# Mutating a minibinder against an LprI-like domain

The starting design is a helical minibinder of 72 residues that lays its second helix against the target, with support from its third. The target is a lysozyme inhibitor LprI-like N-terminal domain-containing protein from Gammaproteobacteria.

Target sequence: MSPSTPLLACLLLATAGSAFAASFDCTRAGTLVEQAICSNPELSDLDDAMSNAYREALAQAADAAVVQATQRRWLSEVRNPCRNTGCLRSAYRTRIRELAAVSPAVQPARELRIVGRVRYGTLDSAIETESGRSYGFGSDSAIGARILDTCGDRGVCEVSGFVDADDTLTRVLSVRRLR

Starting design: MLSKEELKELLEKFYIIYKKYKKEYGDSGESSDELEFIISYLENKLKNGGKISEEELMEFMKMFSDFLKKNQ

Predicted starting complex, target first:
């Protein structure tokens, strides 16, 4: 039977991934607390979990700078002053919960005043501006009914409302036909 | 300044104290957590060649003194 080469490769990948913590590199640990974390498997696992939670919180946060600032303060005021493993376990578990509770970035739909010509489509319609920008809406949607009833196909309108990241109208505040 | 051999002896003494403390008093408590922290620190120092800075030594001695007072 052939040797178990794939199992050896999997073990090497696992060890490579566990060598460092998000807050510091264990090969360069300088403080008492950092050195204790590196030699304690439970605390090392908690530091890895905190690192993952921090990365996810940064990606989801409405204000990543706040997450970064609170992380720095947590390190200096909560984690680094610990001098026993119970303090460290509590600090890490609490911080992981705090980071997991960071609300996703709800990008507010951009409020815009759009002046353009309405283009009717069977499924998708749009307002096309002179600059070449196109702001879409569903032809049979509530938004579509409002714009198409006021503007019709090829009408020039002013639409005040909100668009998402794809330049799709998500809410209409006002519609006024200009021509 | 502790030699590598002195550091090993110290670590072995803390293991004996830790095992005795856990056997008699269980896993819970601040003193068990302090012993675990001290042991983890010393294990890392031994793994990394046994050098302790003066600042680290002062902090370690304070921790050790505090532990001894609690366990009188």
């Amino acid at each position: 039977m052939s040797p178990s080469t794939p199992l050896l490769a999997c073990l090497l990948l696992a060890t490579a991934g566990s060598a460092f913590a998000a807050s510091f590199d264990c090969t360069r640990a300088g403080t008492l607390v950092e050195q204790a974390i590196c030699s304690n498997p439970e605390l090392s696992d908690l530091d890895d979990a905190m690192s993952n939670a921090y990365r996810e919180a940064l990606a989801q946060a409405a204000d990543a700078a706040v997450v970064q600032a609170t992380q720095r303060r947590w390190l200096s005021e909560v984690r680094n002053p610990c001098r026993n493993t119970g303090c460290l376990r509590s600090a890490y578990r609490t911080r992981i919960r705090e980071l997991a509770a960071v609300s996703p970035a709800v990008q507010p739909a951009r409020e815009l005043r759009i002046v353009g010509r309405v283009r009717y489509g069977t499924l998708d319609s749009a307002i096309e501006t002179e600059s070449g920008r196109s702001y879409g809406f569903g032809s049979d949607s509530a938004i579509g009914a409002r714009i198409l009833d006021t503007c019709g196909d090829r009408g020039v309108c002013e639409v005040s409302g909100f668009v998402d990241a794809d330049d799709t109208l998500t809410r209409v505040l006002s519609v006024r036909r200009l021509r | 300044m502790l030699s590598k051999e002195e550091l090993k002896e110290l670590l072995e003494k803390f293991y004996i104290i830790y095992k005795k403390y856990k056997k008699e008093y269980g896993d819970s408590g601040e003193s068990s957590d302090e012993l675990e922290f001290i042991i983890s620190y010393l294990e890392n120092k031994l793994k990394n060649g046994g050098k302790i800075s003066e600042e680290e030594l002062m902090e370690f001695m304070k921790m050790f003194s505090d532990f001894l007072k609690k366990n009188q």

The binder's Phe37 sits among the target's Val33, Ala36, Arg83, Asn84 and Leu88. Nearby, the binder's Asp33 and Glu36 form salt bridges with the target's Arg89, while its Ser40, Asn44 and Lys45 hydrogen-bond to the target's Asn40, Ser39 and Gln35, respectively.

All structures and binding outcomes here are computed, and none has been measured. Each candidate is compared with the parent sequence, the best design up to that point. Mutations are always in the binder.

## Asp33 to Gln and Glu59 to Tyr

What happens to binding with Asp33 to Gln and Glu59 to Tyr? It is predicted to get far weaker, and the parent stays.

Asp33 pairs with the target's Arg89, and Glu59 with its Arg83. Both replacements are neutral, and the candidate finds no reliable pose. Lost charge pairing is a plausible cause, though neither mutation is isolated.

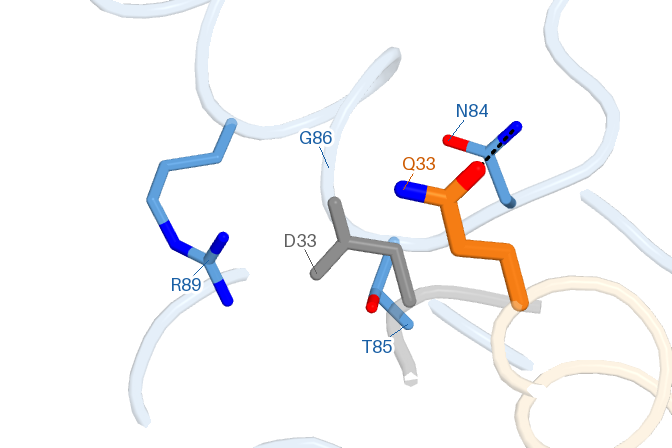
Asp33 to Gln, with the old side chain gray, the new one orange, and the target's Asn84, Thr85, Gly86 and Arg89 blue. Each close-up shows one of several predicted models, with close polar atoms joined by dashes; a bond that most other predictions lack is treated as absent in the text.

## Glu36 to Met and Glu56 to Asp

How does the candidate with Glu36 to Met and Glu56 to Asp fare? It fares far worse in the prediction and is dropped.

Glu36 hydrogen-bonds to the target's Asn40 and Thr85 besides pairing with Arg89, a role methionine cannot fill. Glu56 hydrogen-bonds to the target's Gln35, which a shorter aspartate may not reach. Either could explain why the placement becomes uncertain.

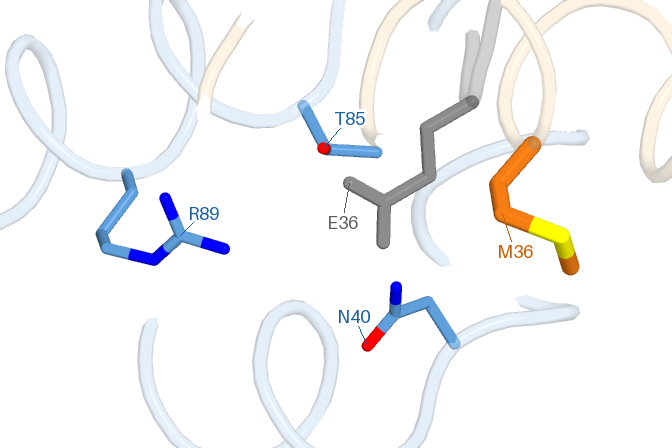
Glu36 to Met beside the target's Asn40, Thr85 and Arg89.

## Glu30 to Asp and Asp33 to Ile

What consequence do Glu30 to Asp and Asp33 to Ile have? Predicted binding becomes much weaker, so neither is kept.

Glu30 has no lasting contact, whereas Asp33 lies against the target's Asn84 and Gly86 and hydrogen-bonds with Thr85 through the backbone. No dependable pose emerges. Suspicion falls on isoleucine, which is branched and cannot pair with the target's Arg89.

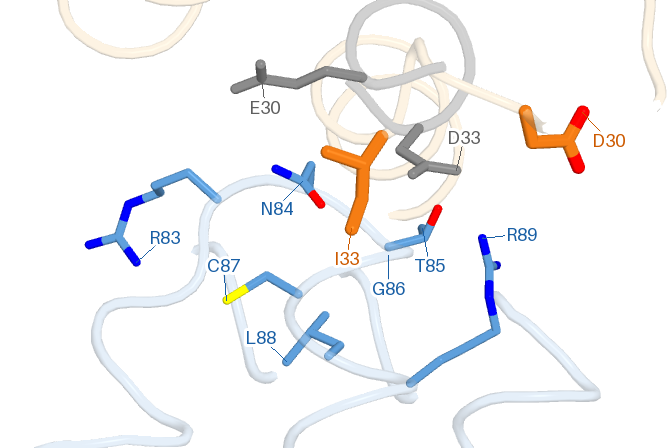
Asp33 to Ile and Glu30 to Asp, laid onto the earlier pose near the target's Asn84, Thr85 and Arg89.

## Asn44 to Tyr

Would Asn44 to Tyr make a stronger or a weaker candidate? Stronger, the prediction suggests, and it becomes the parent sequence.

Asn44, on the second helix, touches the target's Gln35 and hydrogen-bonds to Ser39. Tyrosine gives up one bond to Ser39 but keeps the backbone one and the Gln35 contact. It also reaches the target's Ala29 and Cys38 and hydrogen-bonds to the backbone of Cys26. The ring probably covers surface that asparagine leaves open, with its hydroxyl anchoring the tip.

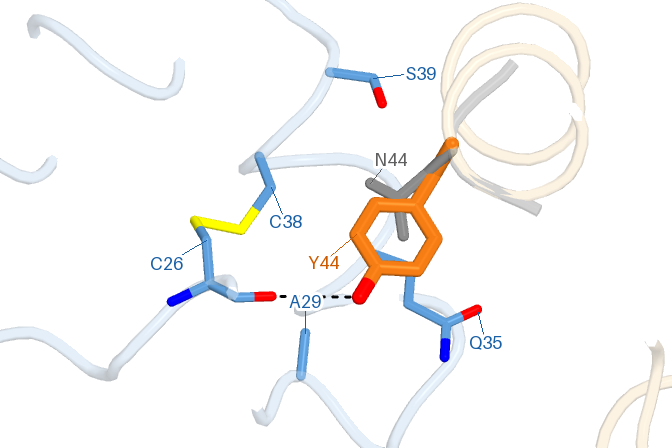
Asn44 to Tyr among the target's Cys26, Ala29, Gln35, Cys38 and Ser39.

## Tyr41 to Phe and Phe64 to Leu

With Tyr41 to Phe and Phe64 to Leu, would you call the binder stronger or weaker? Stronger, as modelled, and both mutations pass into the parent sequence.

Phe41 rests against the target's Leu32 and Gln35 just as tyrosine does, so the hydroxyl appears dispensable. Position 64, on the third helix, has no regular contact either way. The contacts do not explain the gain, and neither mutation can claim it alone.

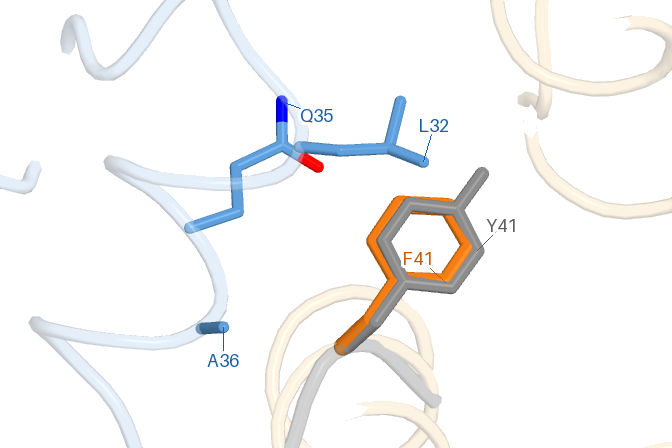
Tyr41 to Phe, with the old binder laid onto the new pose, by the target's Leu32, Gln35 and Ala36.

## Glu34 to Tyr and Tyr44 to Ile

Which word fits Glu34 to Tyr with Tyr44 to Ile, stronger or weaker? Weaker, by a large predicted margin, so the parent stands.

The binder no longer settles clearly on the target. Isoleucine lacks the length and hydroxyl that let Tyr44 reach the target's Cys26. A bulky ring replacing Glu34, which touches the target's Asn84, may also contribute.

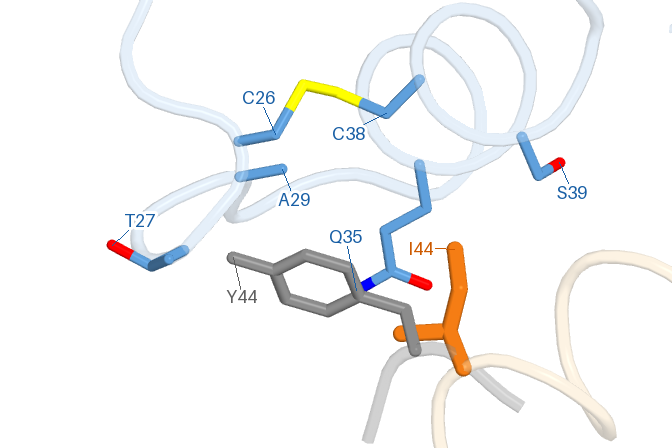
Tyr44 to Ile near the target's Cys26, Ala29, Gln35 and Cys38.

## Tyr44 to Ala and Met63 to His

What happens if we go with Tyr44 to Ala and Met63 to His? Computed binding falls sharply, and the candidate is set aside.

Alanine removes the ring lying against the target's Ala29, Gln35 and Cys38. Histidine puts a polar ring where flexible Met63 meets the target's Leu32 and Arg83. Both could cost nonpolar contact, but there is no trustworthy pose to check.

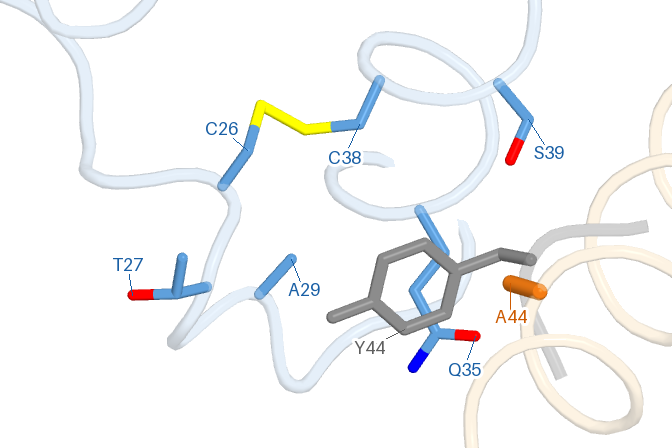
Tyr44 to Ala near the target's Cys26, Ala29, Gln35 and Cys38.

## Glu36 to Asp and Tyr44 to Asn

How do Glu36 to Asp and Tyr44 to Asn fare against the parent? They are predicted to fare far worse and are discarded.

Restoring asparagine undoes an earlier gain, yet the starting design docks with Asn44, while this candidate has no convincing pose. That suggests a cost from Asp36 too: it keeps the charge but may be too short to link the target's Asn40, Thr85 and Arg89.

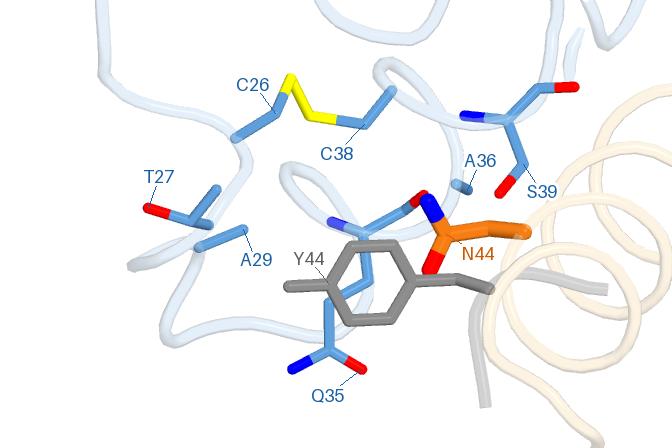
Tyr44 to Asn, laid onto the earlier pose near the target's Cys26, Gln35 and Ser39.

## Glu36 to Phe and Glu59 to Asp

What do Glu36 to Phe and Glu59 to Asp do to binding? It is expected to become much weaker, and the parent is retained.

Phenylalanine puts a nonpolar ring where Glu36 pairs with the target's Arg89. Aspartate shortens the acid that touches the target's Leu32 and pairs with Arg83. Both salt bridges may suffer, though the pose is too uncertain to tell.

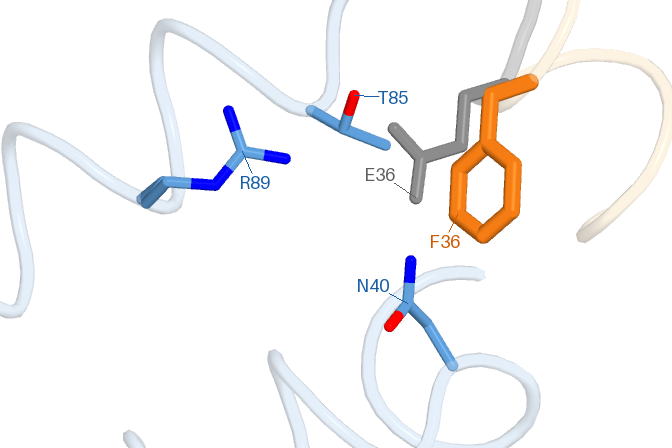
Glu36 to Phe beside the target's Asn40, Thr85 and Arg89.

## Phe41 to Asp and Phe60 to Ile

Would Phe41 to Asp with Phe60 to Ile be a stronger or a weaker candidate? Far weaker, it seems from the model, so it goes no further.

Phe41 covers the target's Leu32 and Gln35, while Phe60 only grazes Leu32. A charge against leucine is likely unfavorable, and losing both rings may disturb the binder's own packing. No clear binding arrangement remains.

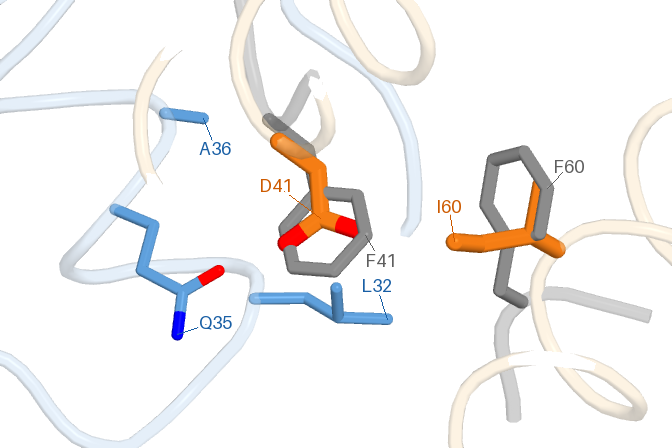
Phe41 to Asp and Phe60 to Ile near the target's Leu32, Gln35 and Ala36.

## Glu43 to Arg

If Glu43 to Arg is made, is the binder stronger or weaker? Neither; predicted binding is comparable, and the parent keeps Glu43.

Both side chains merely brush the target's Ser39. Reversing the charge probably matters little because this position lies at the edge of the interface.

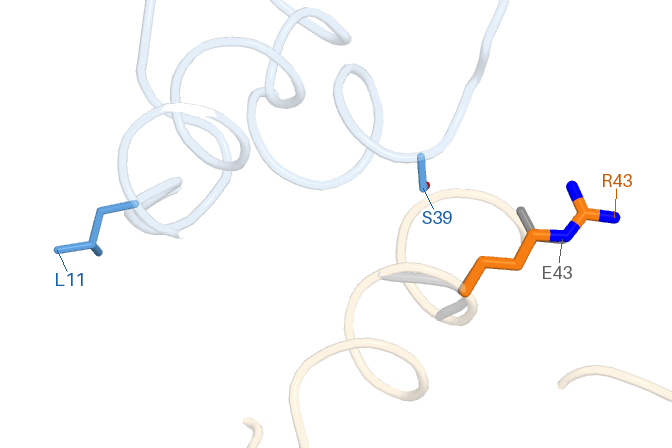
Glu43 to Arg with the target's Leu11 and Ser39.

## Glu36 to Leu

Is stronger or weaker the word for Glu36 to Leu? Weaker, by prediction, so Glu36 stays.

Leucine still touches the target's Thr85 but loses the hydrogen bonds to Asn40 and Thr85 and the salt bridge to Arg89. The binder's Asp33 gains a hydrogen bond to Thr85 but also loses its bridge to Arg89. Glutamate's polar network apparently outweighs any repulsion from the target's nearby Glu42.

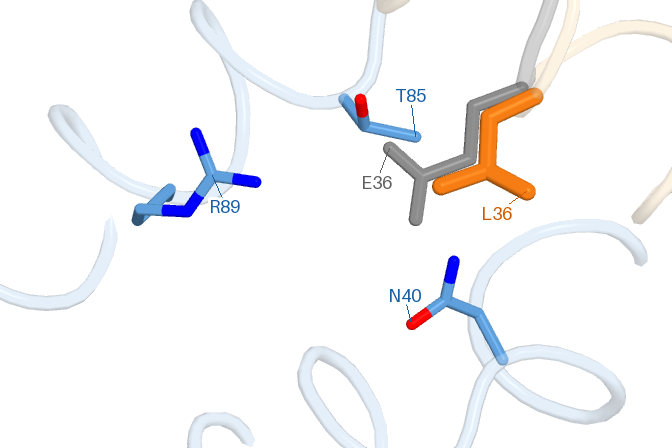
Glu36 to Leu beside the target's Asn40, Thr85 and Arg89.

## Phe37 to Tyr

What happens to binding with Phe37 to Tyr? It gets weaker in the model, and phenylalanine is kept.

Tyrosine retains the contacts with the target's Val33, Ala36, Arg83, Asn84 and Leu88 and adds a hydrogen bond to the Val33 backbone, so the contacts alone do not explain the decline. The pocket may be too snug, or stripping water from the hydroxyl may cost more than the bond repays.

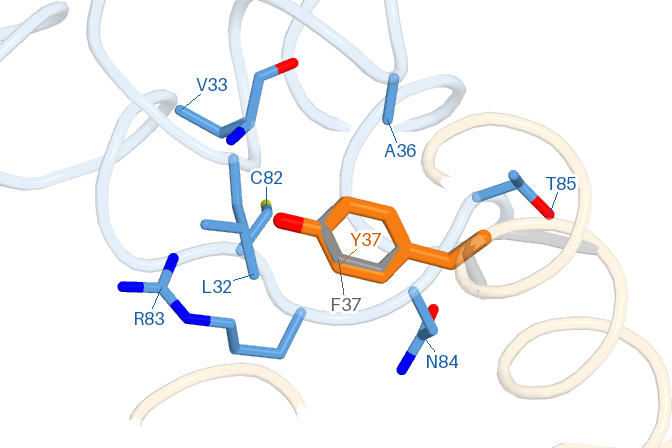
Phe37 to Tyr among the target's Val33, Ala36, Arg83 and Asn84.

## Glu36 to Gln and Glu43 to Ser

How does the candidate with Glu36 to Gln and Glu43 to Ser fare? Worse, as computed, and it is not carried forward.

Glutamine matches glutamate's size and still touches the target's Thr85, but the hydrogen bonds and salt bridge disappear. The binder's Asp33 gains contact and a hydrogen bond with Thr85, while its Ser40 loses a backbone bond to the target's Ser39. Ser43, like Glu43, only skims Ser39, so the missing charge at 36 is the likelier cause.

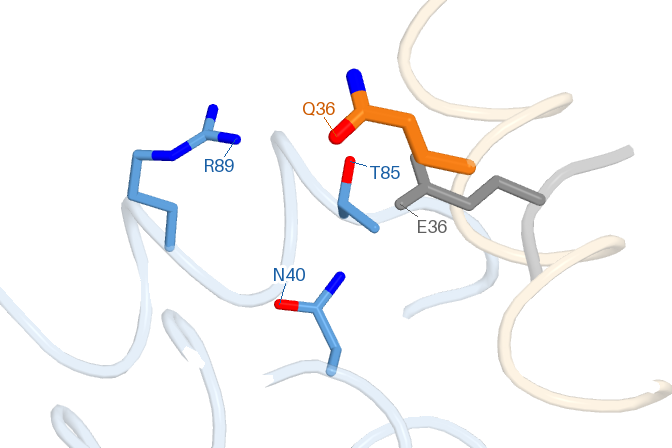
Glu36 to Gln beside the target's Asn40, Thr85 and Arg89.

## Glu36 to Thr and Phe37 to Trp

What follows from Glu36 to Thr and Phe37 to Trp? Modelled binding becomes far weaker, leaving the parent in place.

Threonine is short and cannot form a salt bridge with the target's Arg89, while tryptophan may overfill the pocket between its Val33 and Leu88. The pose becomes unreliable, and the two effects cannot be separated.

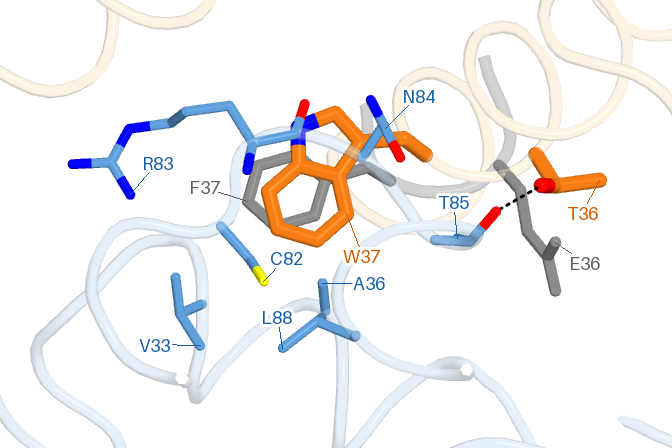
Phe37 to Trp and Glu36 to Thr near the target's Val33, Asn84, Thr85 and Leu88.

## Phe37 to Tyr and Lys47 to Leu

Would Phe37 to Tyr with Lys47 to Leu be stronger or weaker? Weaker, the calculation suggests, and neither is adopted.

Tyr37 again keeps its neighbors and bonds to the backbone of the target's Val33. Position 47 has no persistent contact before or after. The result echoes Tyr37 alone, and leucine does not rescue it.

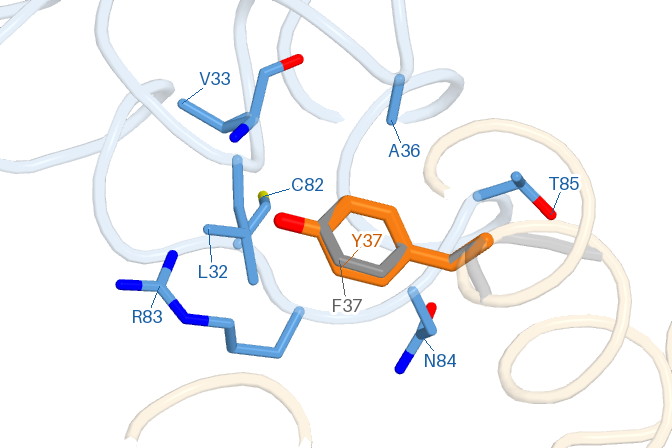
Phe37 to Tyr among the target's Val33, Ala36, Arg83 and Asn84.

## Lys19 to Glu and Met58 to Lys

With Lys19 to Glu and Met58 to Lys, would you call the binder stronger or weaker? Stronger, in the prediction, and both are kept.

Neither position 19 on the first helix nor 58 on the third holds a contact with the target, before or after. The new charges might stabilize the binder's fold, but the contacts offer no explanation.

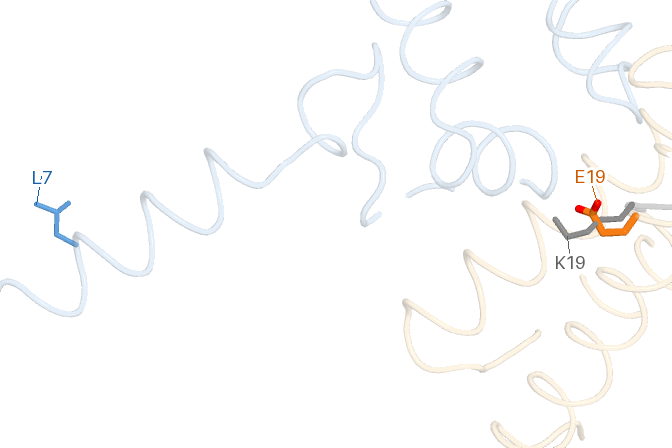
Lys19 to Glu with the target's Leu7.

## What this target wants

That candidate is the best overall, carrying Lys19 to Glu, Tyr41 to Phe, Asn44 to Tyr, Met58 to Lys and Phe64 to Leu. It is predicted to bind far better than the starting design, with a confidently modelled interface.

Final design: MLSKEELKELLEKFYIIYEKYKKEYGDSGESSDELEFIISFLEYKLKNGGKISEEELKEFMKMLSDFLKKNQ

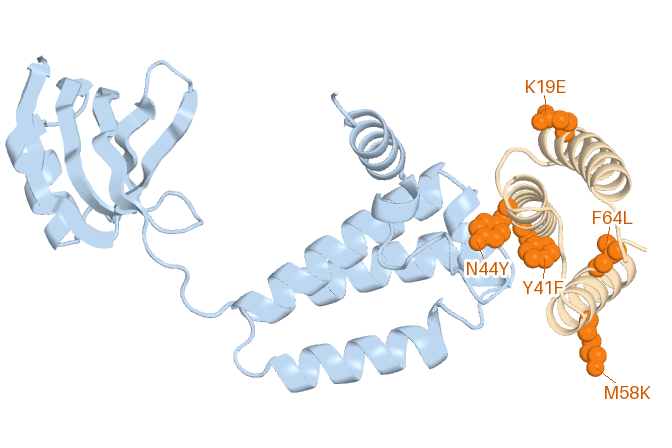
The final complex, with the target pale blue, the binder pale orange and the side chains that differ from the start as orange spheres.

The predictions favor an interface carried by the binder's second helix. Position 36 wants glutamate, with the charge and reach to link the target's Asn40, Thr85 and Arg89. Position 37 prefers phenylalanine to tyrosine in its largely nonpolar pocket. Position 44 favors tyrosine, stretching across the target's Ala29 and Cys38 to the backbone of Cys26, and position 41 suits an aromatic ring against the target's Leu32 and Gln35.

The binder's Asp33 and Glu59, facing the target's Arg89 and Arg83, also look worth keeping, as do its Glu56 and Met63, though the evidence comes only from paired mutations. Position 43 tolerates a charge reversal. The predictions argue against neutralizing Glu36 or enlarging Phe37 and, less directly, against shortening the interface acids, shrinking Tyr44 or placing a charge at 41.